The target is a YueH family protein from Bacillaceae.

Target sequence: MKIRKNFLEGLEQKVFIYENKKEEFFVIAVPDIQWSYSFTYEEEHMQTKLMQSLKERIAPETAEILSSRILQWTTEM

Starting nanobody, numbered sequentially along the chain: QVQLQESGGGLVQAGGSLRLSCAASAAIDDDWYVGWYRQAPGKERAAAAAALGPGNTYAADSVKGRFTISRDNAKNTVYLQMNSLKPEDTAVYYCAAAKLDRILKKYWGQGTQVTVSS

Computed backbone of the complex, before any changes:
Amino acid sequence: MKIRKNFLEGLEQKVFIYENKKEEFFVIAVPDIQWSYSFTYEEEHMQTKLMQSLKERIAPETAEILSSRILQWTTEM
Amino acid sequence: QVQLQESGGGLVQAGGSLRLSCAASAAIDDDWYVGWYRQAPGKERAAAAAALGPGNTYAADSVKGRFTISRDNAKNTVYLQMNSLKPEDTAVYYCAAAKLDRILKKYWGQGTQVTVSS
């Protein structure tokens, strides 16, 4: 499991990223905004789905930034 | 499906340069993520450099300014230019590609060894 740092509105927030390579899935958690999301490697349009889910917790502009970072971080792994 | 084949690896002295190539068996255009990953002995495979679209590239902090990814869509080939090589760059280098709308389902090459001696 990896922990990444995101800065929202001047506040540091931890993003927890769990990957199971054998079963080919991720679980993402951001406890500071009470949000989590899971997806498989087969997920299509993942950034849009992440952004739509995040908009229920944070401002749209911030959700776009965080969803893009999550996409980047999971792609790197 | 898509098959990827790396070439251009080998032994090089520190401070030297190498250019890796990755030939794809089918067209990979700007709608494709392409990336170079590396795995050093005893470490997890991790992204070194990637292209997510036109003008949208990524490089890990450890290789920024030294490694440059590029692609030639007419030849279905992806390149990694590696300059100012260091012994810690020693690893097996893998080419990866994925459709941008399913970016986590990657096609992988077999890997090419890069060894940097001091």

All structures and binding effects here are computed, not measured.

## Design 1: Lys105→Leu

The Lys105→Leu variant is predicted to bind less tightly than the starting nanobody, which remains the working design. Lys105, in the binder's CDR3 loop, forms salt bridges with target Glu24 and Glu42. Leucine has no charge to offer these acids, which may be why the variant finds no reliable pose.

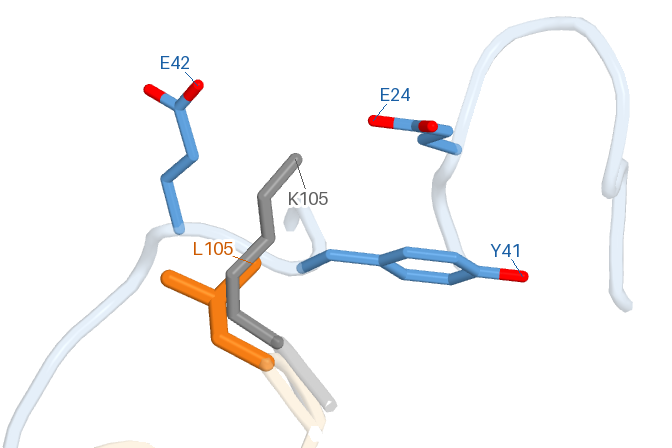
Lys105→Leu, with the old side chain gray, the new one orange, and target Glu24, Tyr41 and Glu42 blue. Only one of the repeated predictions is pictured each time, with dashes for its possible hydrogen bonds; the text goes by what most predictions agree on, which may be fewer bonds.

## Design 2: Arg102→Pro

Arg102→Pro is dropped, as modelled binding is worse. This CDR3 arginine makes salt bridges to target Glu42 and Glu44. Proline removes the charge and constrains the backbone, and either could account for the uncertain placement of the variant.

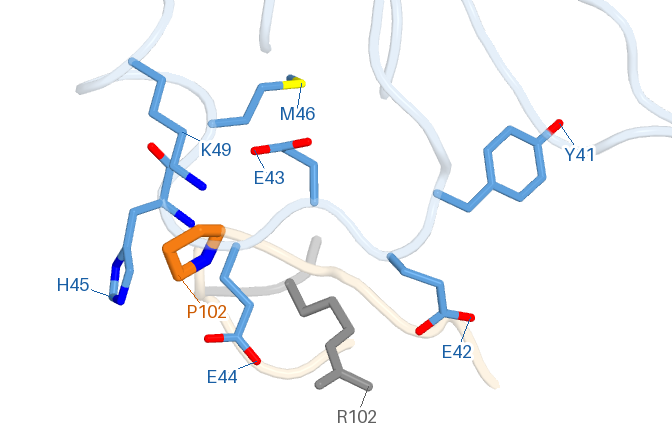
Arg102→Pro, laid onto the earlier pose, near target Glu42 and Glu44.

## Design 3: Arg102→Trp

If you make Arg102→Trp, predicted binding goes down, so arginine stays. No dependable pose emerges. Tryptophan offers ample packing surface but cannot form salt bridges, suggesting that bulk alone does not satisfy the target's glutamates.

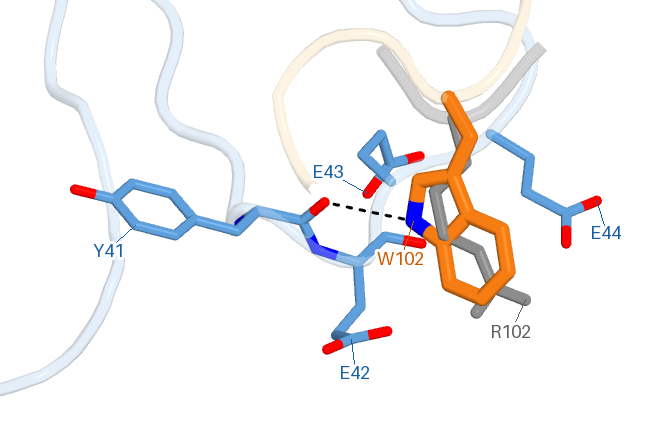
Arg102→Trp beside target Glu42 and Glu44.

## Design 4: Lys106→His

Lys106→His probably impairs modelled binding and is set aside. In CDR3, Lys106 rests against target Thr75 and hydrogen-bonds to its backbone. The shorter histidine may not reach as well, though the pose is too uncertain to tell.

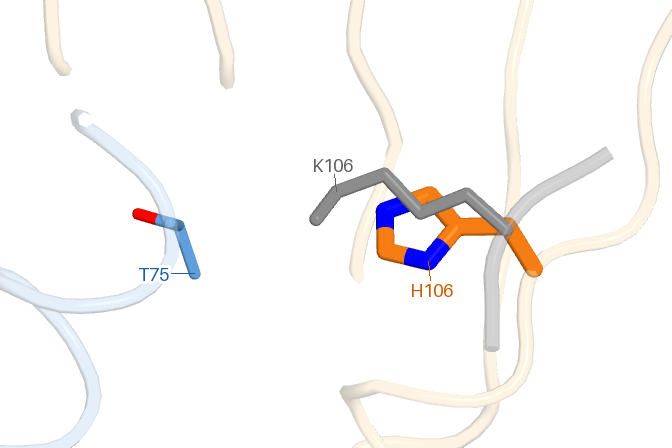
Lys106→His beside target Thr75.

## Design 5: Tyr33→Arg

The Tyr33→Arg variant is expected to bind less tightly than the working design, so tyrosine stays. This CDR1 residue packs against Thr75 in a target helix. A flexible, charged arginine may replace its flat ring poorly, and the variant has no well-defined position on the target.

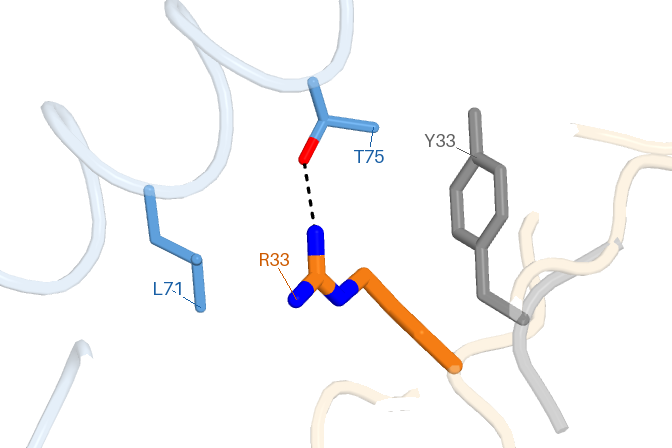
Tyr33→Arg near target Leu71 and Thr75.

## Design 6: Leu104→Glu

Leu104→Glu is discarded, with weaker predicted binding. Leu104 in CDR3 lies against target Phe26, Phe39, Tyr41, Met46 and Thr74. The variant cannot be placed reliably, perhaps because a carboxylate is costly to bury in this largely nonpolar patch.

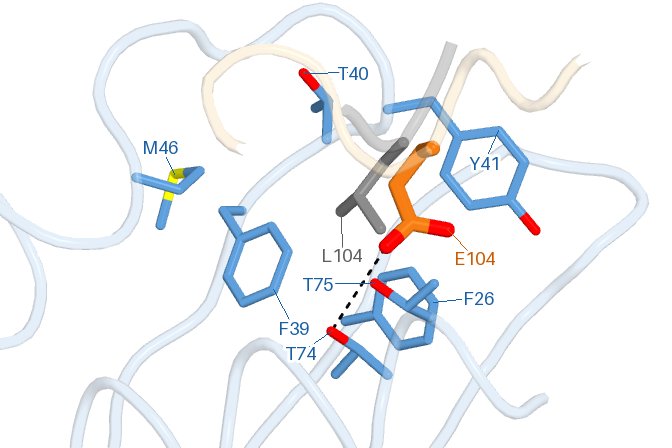
Leu104→Glu among target Phe26, Phe39, Tyr41, Met46 and Thr74.

## Design 7: Lys106→Tyr

With Lys106→Tyr, computed binding falls, and lysine is retained. The resulting pose is unreliable. Tyrosine can donate a hydrogen bond, but its rigid ring may be unable to approach the backbone of target Thr75 as a flexible lysine does.

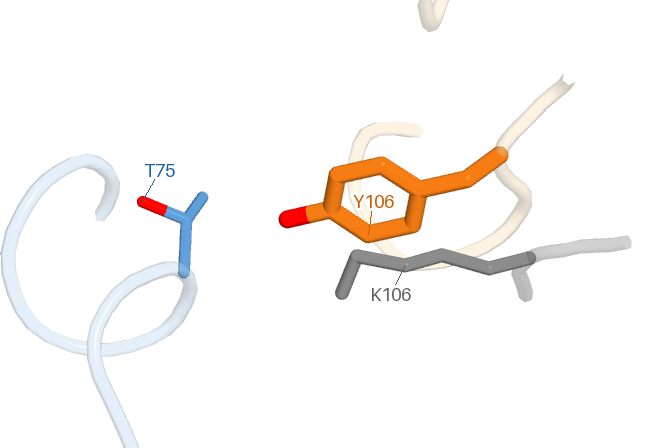
Lys106→Tyr beside target Thr75.

## Design 8: Leu104→Ile

Leu104→Ile is predicted to impair binding and is not kept. Isoleucine matches leucine in size and hydrophobicity, yet yields no trustworthy pose. Branching closer to the backbone might fit poorly beside the target's aromatic rings, but the contacts do not settle this.

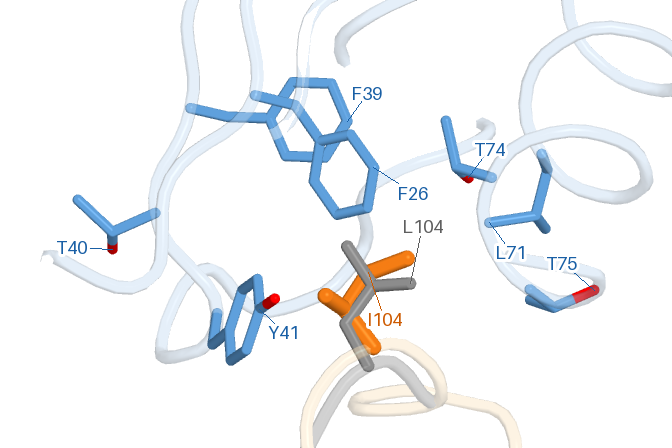
Leu104→Ile among target Phe26, Phe39, Tyr41 and Thr74.

## Design 9: Leu52→Ser

The Leu52→Ser variant is predicted to bind more tightly and becomes the working design. Leu52 in CDR2 only grazes target Gln72, and serine makes no lasting contact. Elsewhere, binder Asp101 loses its packing on target His45, and binder Arg45 comes near the like-charged target Lys21. These changes do not explain the gain.

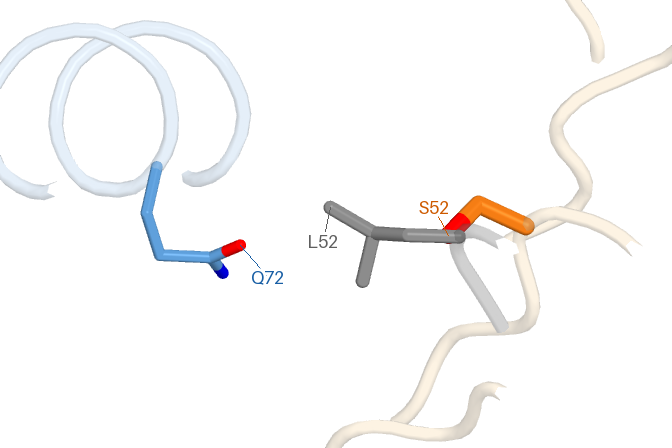
Leu52→Ser near target Gln72.

## Design 10: Leu104→Ser

Leu104→Ser is dropped, as modelled binding is far worse. The small, polar serine replaces a leucine that packs against target Phe26, Phe39, Tyr41 and Thr74, and no convincing pose remains. This working design may depend on that packing to hold CDR3 in place.

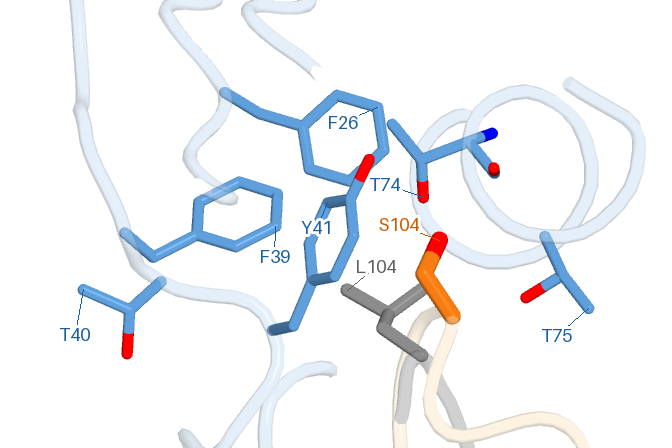
Leu104→Ser among target Phe26, Phe39, Tyr41 and Thr74.

## Design 11: Arg102→Thr

If you make Arg102→Thr, predicted binding drops sharply, so the edit is left behind. Threonine is polar but short and neutral. The variant lacks a settled pose, plausibly because it cannot replace the salt bridges to target Glu42 and Glu44.

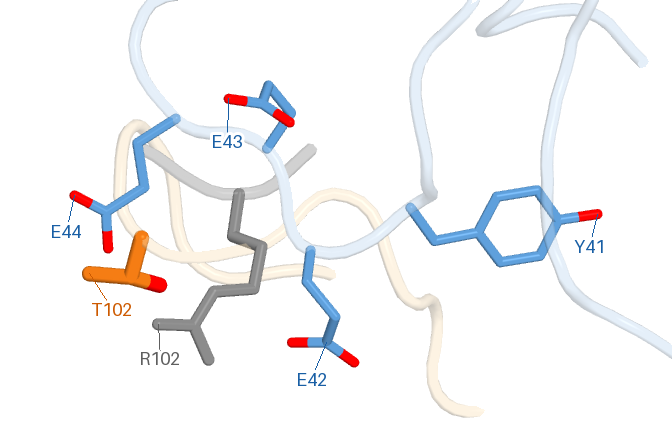
Arg102→Thr, laid onto the earlier pose, near target Glu42 and Glu44.

## Design 12: Lys106→Leu

Lys106→Leu is expected to impair binding severely and is discarded. Leucine's side chain cannot hydrogen-bond to the backbone of target Thr75, and the variant's placement is uncertain. Together with histidine and tyrosine, it suggests that lysine's reach, charge or both matter here.

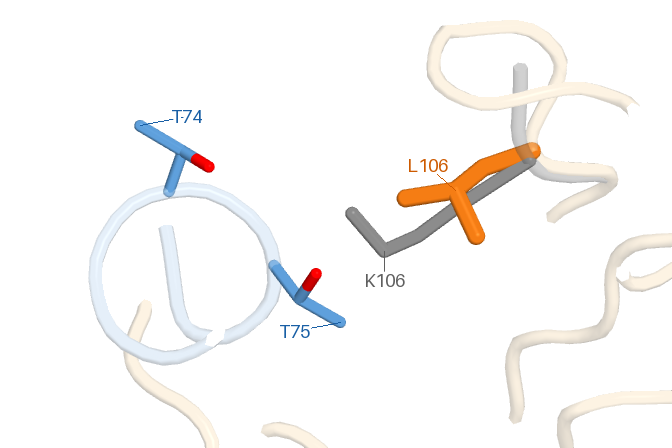
Lys106→Leu, laid onto the earlier pose, near target Thr74 and Thr75.

## Design 13: Lys105→Arg

The Lys105→Arg variant binds more tightly in the prediction and becomes the working design. Arginine preserves the salt bridges to target Glu24 and Glu42 and the packing on Tyr41. It gives up packing on Glu42 but gains a backbone-to-backbone hydrogen bond with Tyr41. Its broad guanidinium group may seat the loop better while keeping the charge that leucine lacked.

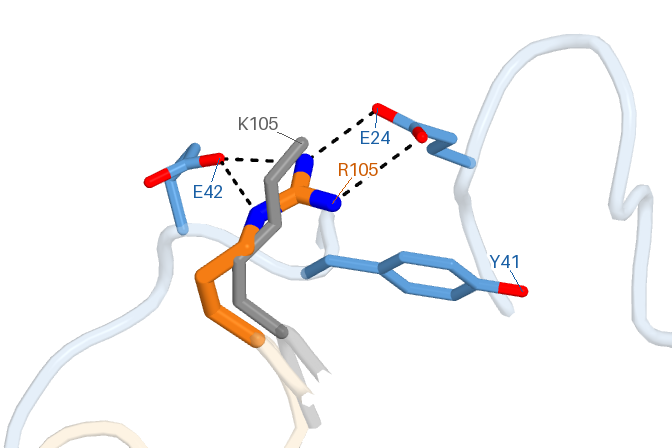
Lys105→Arg beside target Glu24, Tyr41 and Glu42.

## Design 14: Ile103→Leu

Ile103→Leu is set aside, with weaker computed binding. In the working design, this CDR3 isoleucine packs on target Thr75. Leucine contacts target Leu71 instead, and neighboring binder Leu104 loses touch with target Met46. Side-chain shape seems to matter, since hydrophobicity hardly changes.

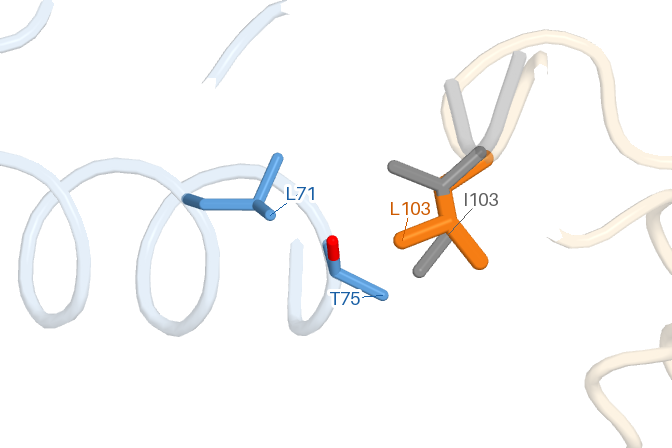
Ile103→Leu beside target Leu71 and Thr75.

## Design 15: Leu104→Ser

If you make Leu104→Ser in the current working design, predicted binding goes up, and the edit is carried forward. Serine keeps contact with target Tyr41 but loses Phe26, Phe39, Met46 and Thr74. Binder Asp101 regains its packing on target His45, while coming close to the like-charged target Glu44.

These contacts do not readily explain the gain. The same edit was far worse in design 10, which differs only in having lysine at binder position 105. Arg105 may anchor the loop well enough to make leucine's packing dispensable.

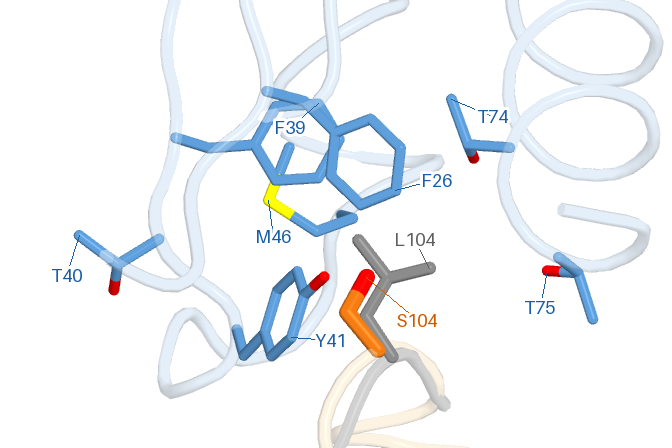
Leu104→Ser among target Phe26, Phe39, Tyr41, Met46 and Thr74.

## Design 16: Arg102→Glu

Arg102→Glu is predicted to impair binding greatly, so arginine stays. Arg102 both packs against and forms salt bridges with target Glu42 and Glu44. Reversing its charge probably turns attraction into repulsion, and no credible pose is found.

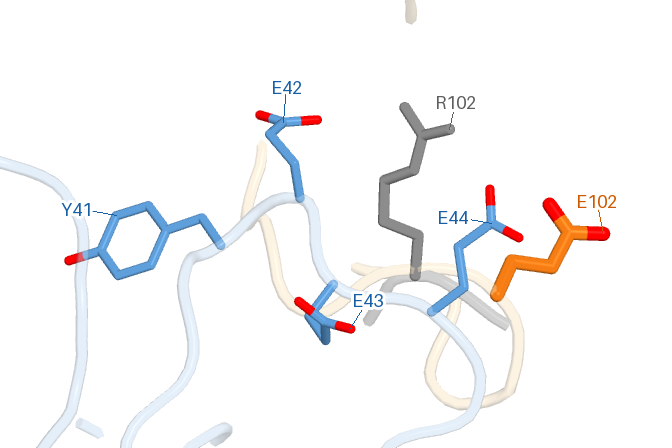
Arg102→Glu beside target Glu42 and Glu44.

## Design 17: Tyr58→Trp

The Tyr58→Trp variant is expected to bind about as tightly as the working design, which keeps tyrosine. At this CDR2 position, both rings lie against Gln72 and Glu76 of the target helix. The larger ring finds no new partner, consistent with the unchanged outcome.

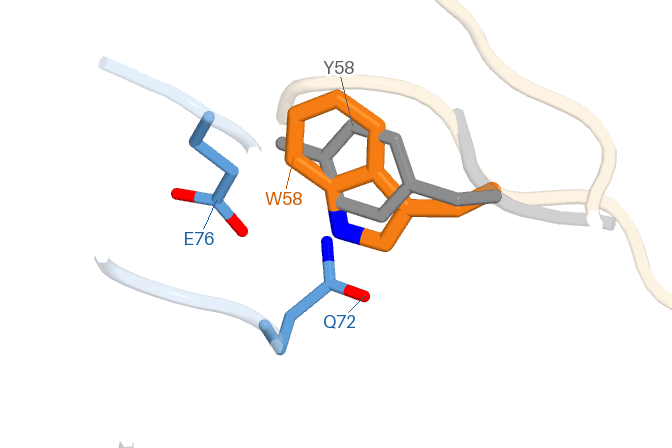
Tyr58→Trp against target Gln72 and Glu76.

## Design 18: Asp101→Val

Asp101→Val is kept, as modelled binding improves. Asp101 in CDR3 sits close to target Glu44, pairing like charges. Valine removes that likely repulsion and packs against Glu44, while preserving both the packing and the backbone-to-backbone hydrogen bond with target His45.

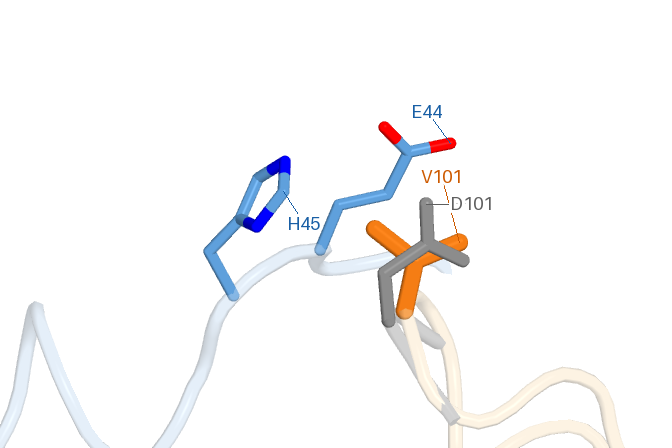
Asp101→Val beside target Glu44 and His45.

## What the target wants

The best design overall carries Leu52→Ser/Asp101→Val/Leu104→Ser/Lys105→Arg. It is predicted to bind far better than the starting nanobody, with a confidently modelled interface.

Final sequence: QVQLQESGGGLVQAGGSLRLSCAASAAIDDDWYVGWYRQAPGKERAAAAAASGPGNTYAADSVKGRFTISRDNAKNTVYLQMNSLKPEDTAVYYCAAAKLVRISRKYWGQGTQVTVSS

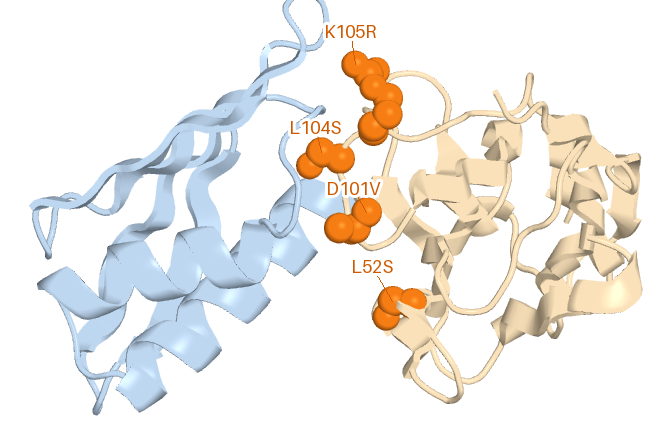
The final complex, with the target pale blue, the binder pale orange and the changed side chains as orange spheres.

The predictions favor a CDR3 that meets the target's acidic residues with positive charge: binder Arg102 for Glu42 and Glu44, and Arg105 for Glu24 and Glu42. At binder position 101, they prefer neutral valine to aspartate.

Along the target helix, they favor binder Ile103 against Leu71 and Thr75, Tyr33 against Thr75, and either tyrosine or tryptophan at 58 against Gln72 and Glu76. The nanobody framework adds untested contacts: Tyr37 and Ala47 hydrogen-bond to target Thr75 and Glu76, respectively, and binder Glu44 pairs with target Lys2.

Serine is favored at binder position 52, for unclear reasons, and at 104 only alongside Arg105. Lys106 outperforms every replacement tried, although it is not among the final contacts.

The predictions argue against removing the positive charge at 102 or 105, placing acids at 101, 102 or 104, and assuming that leucine and isoleucine are interchangeable.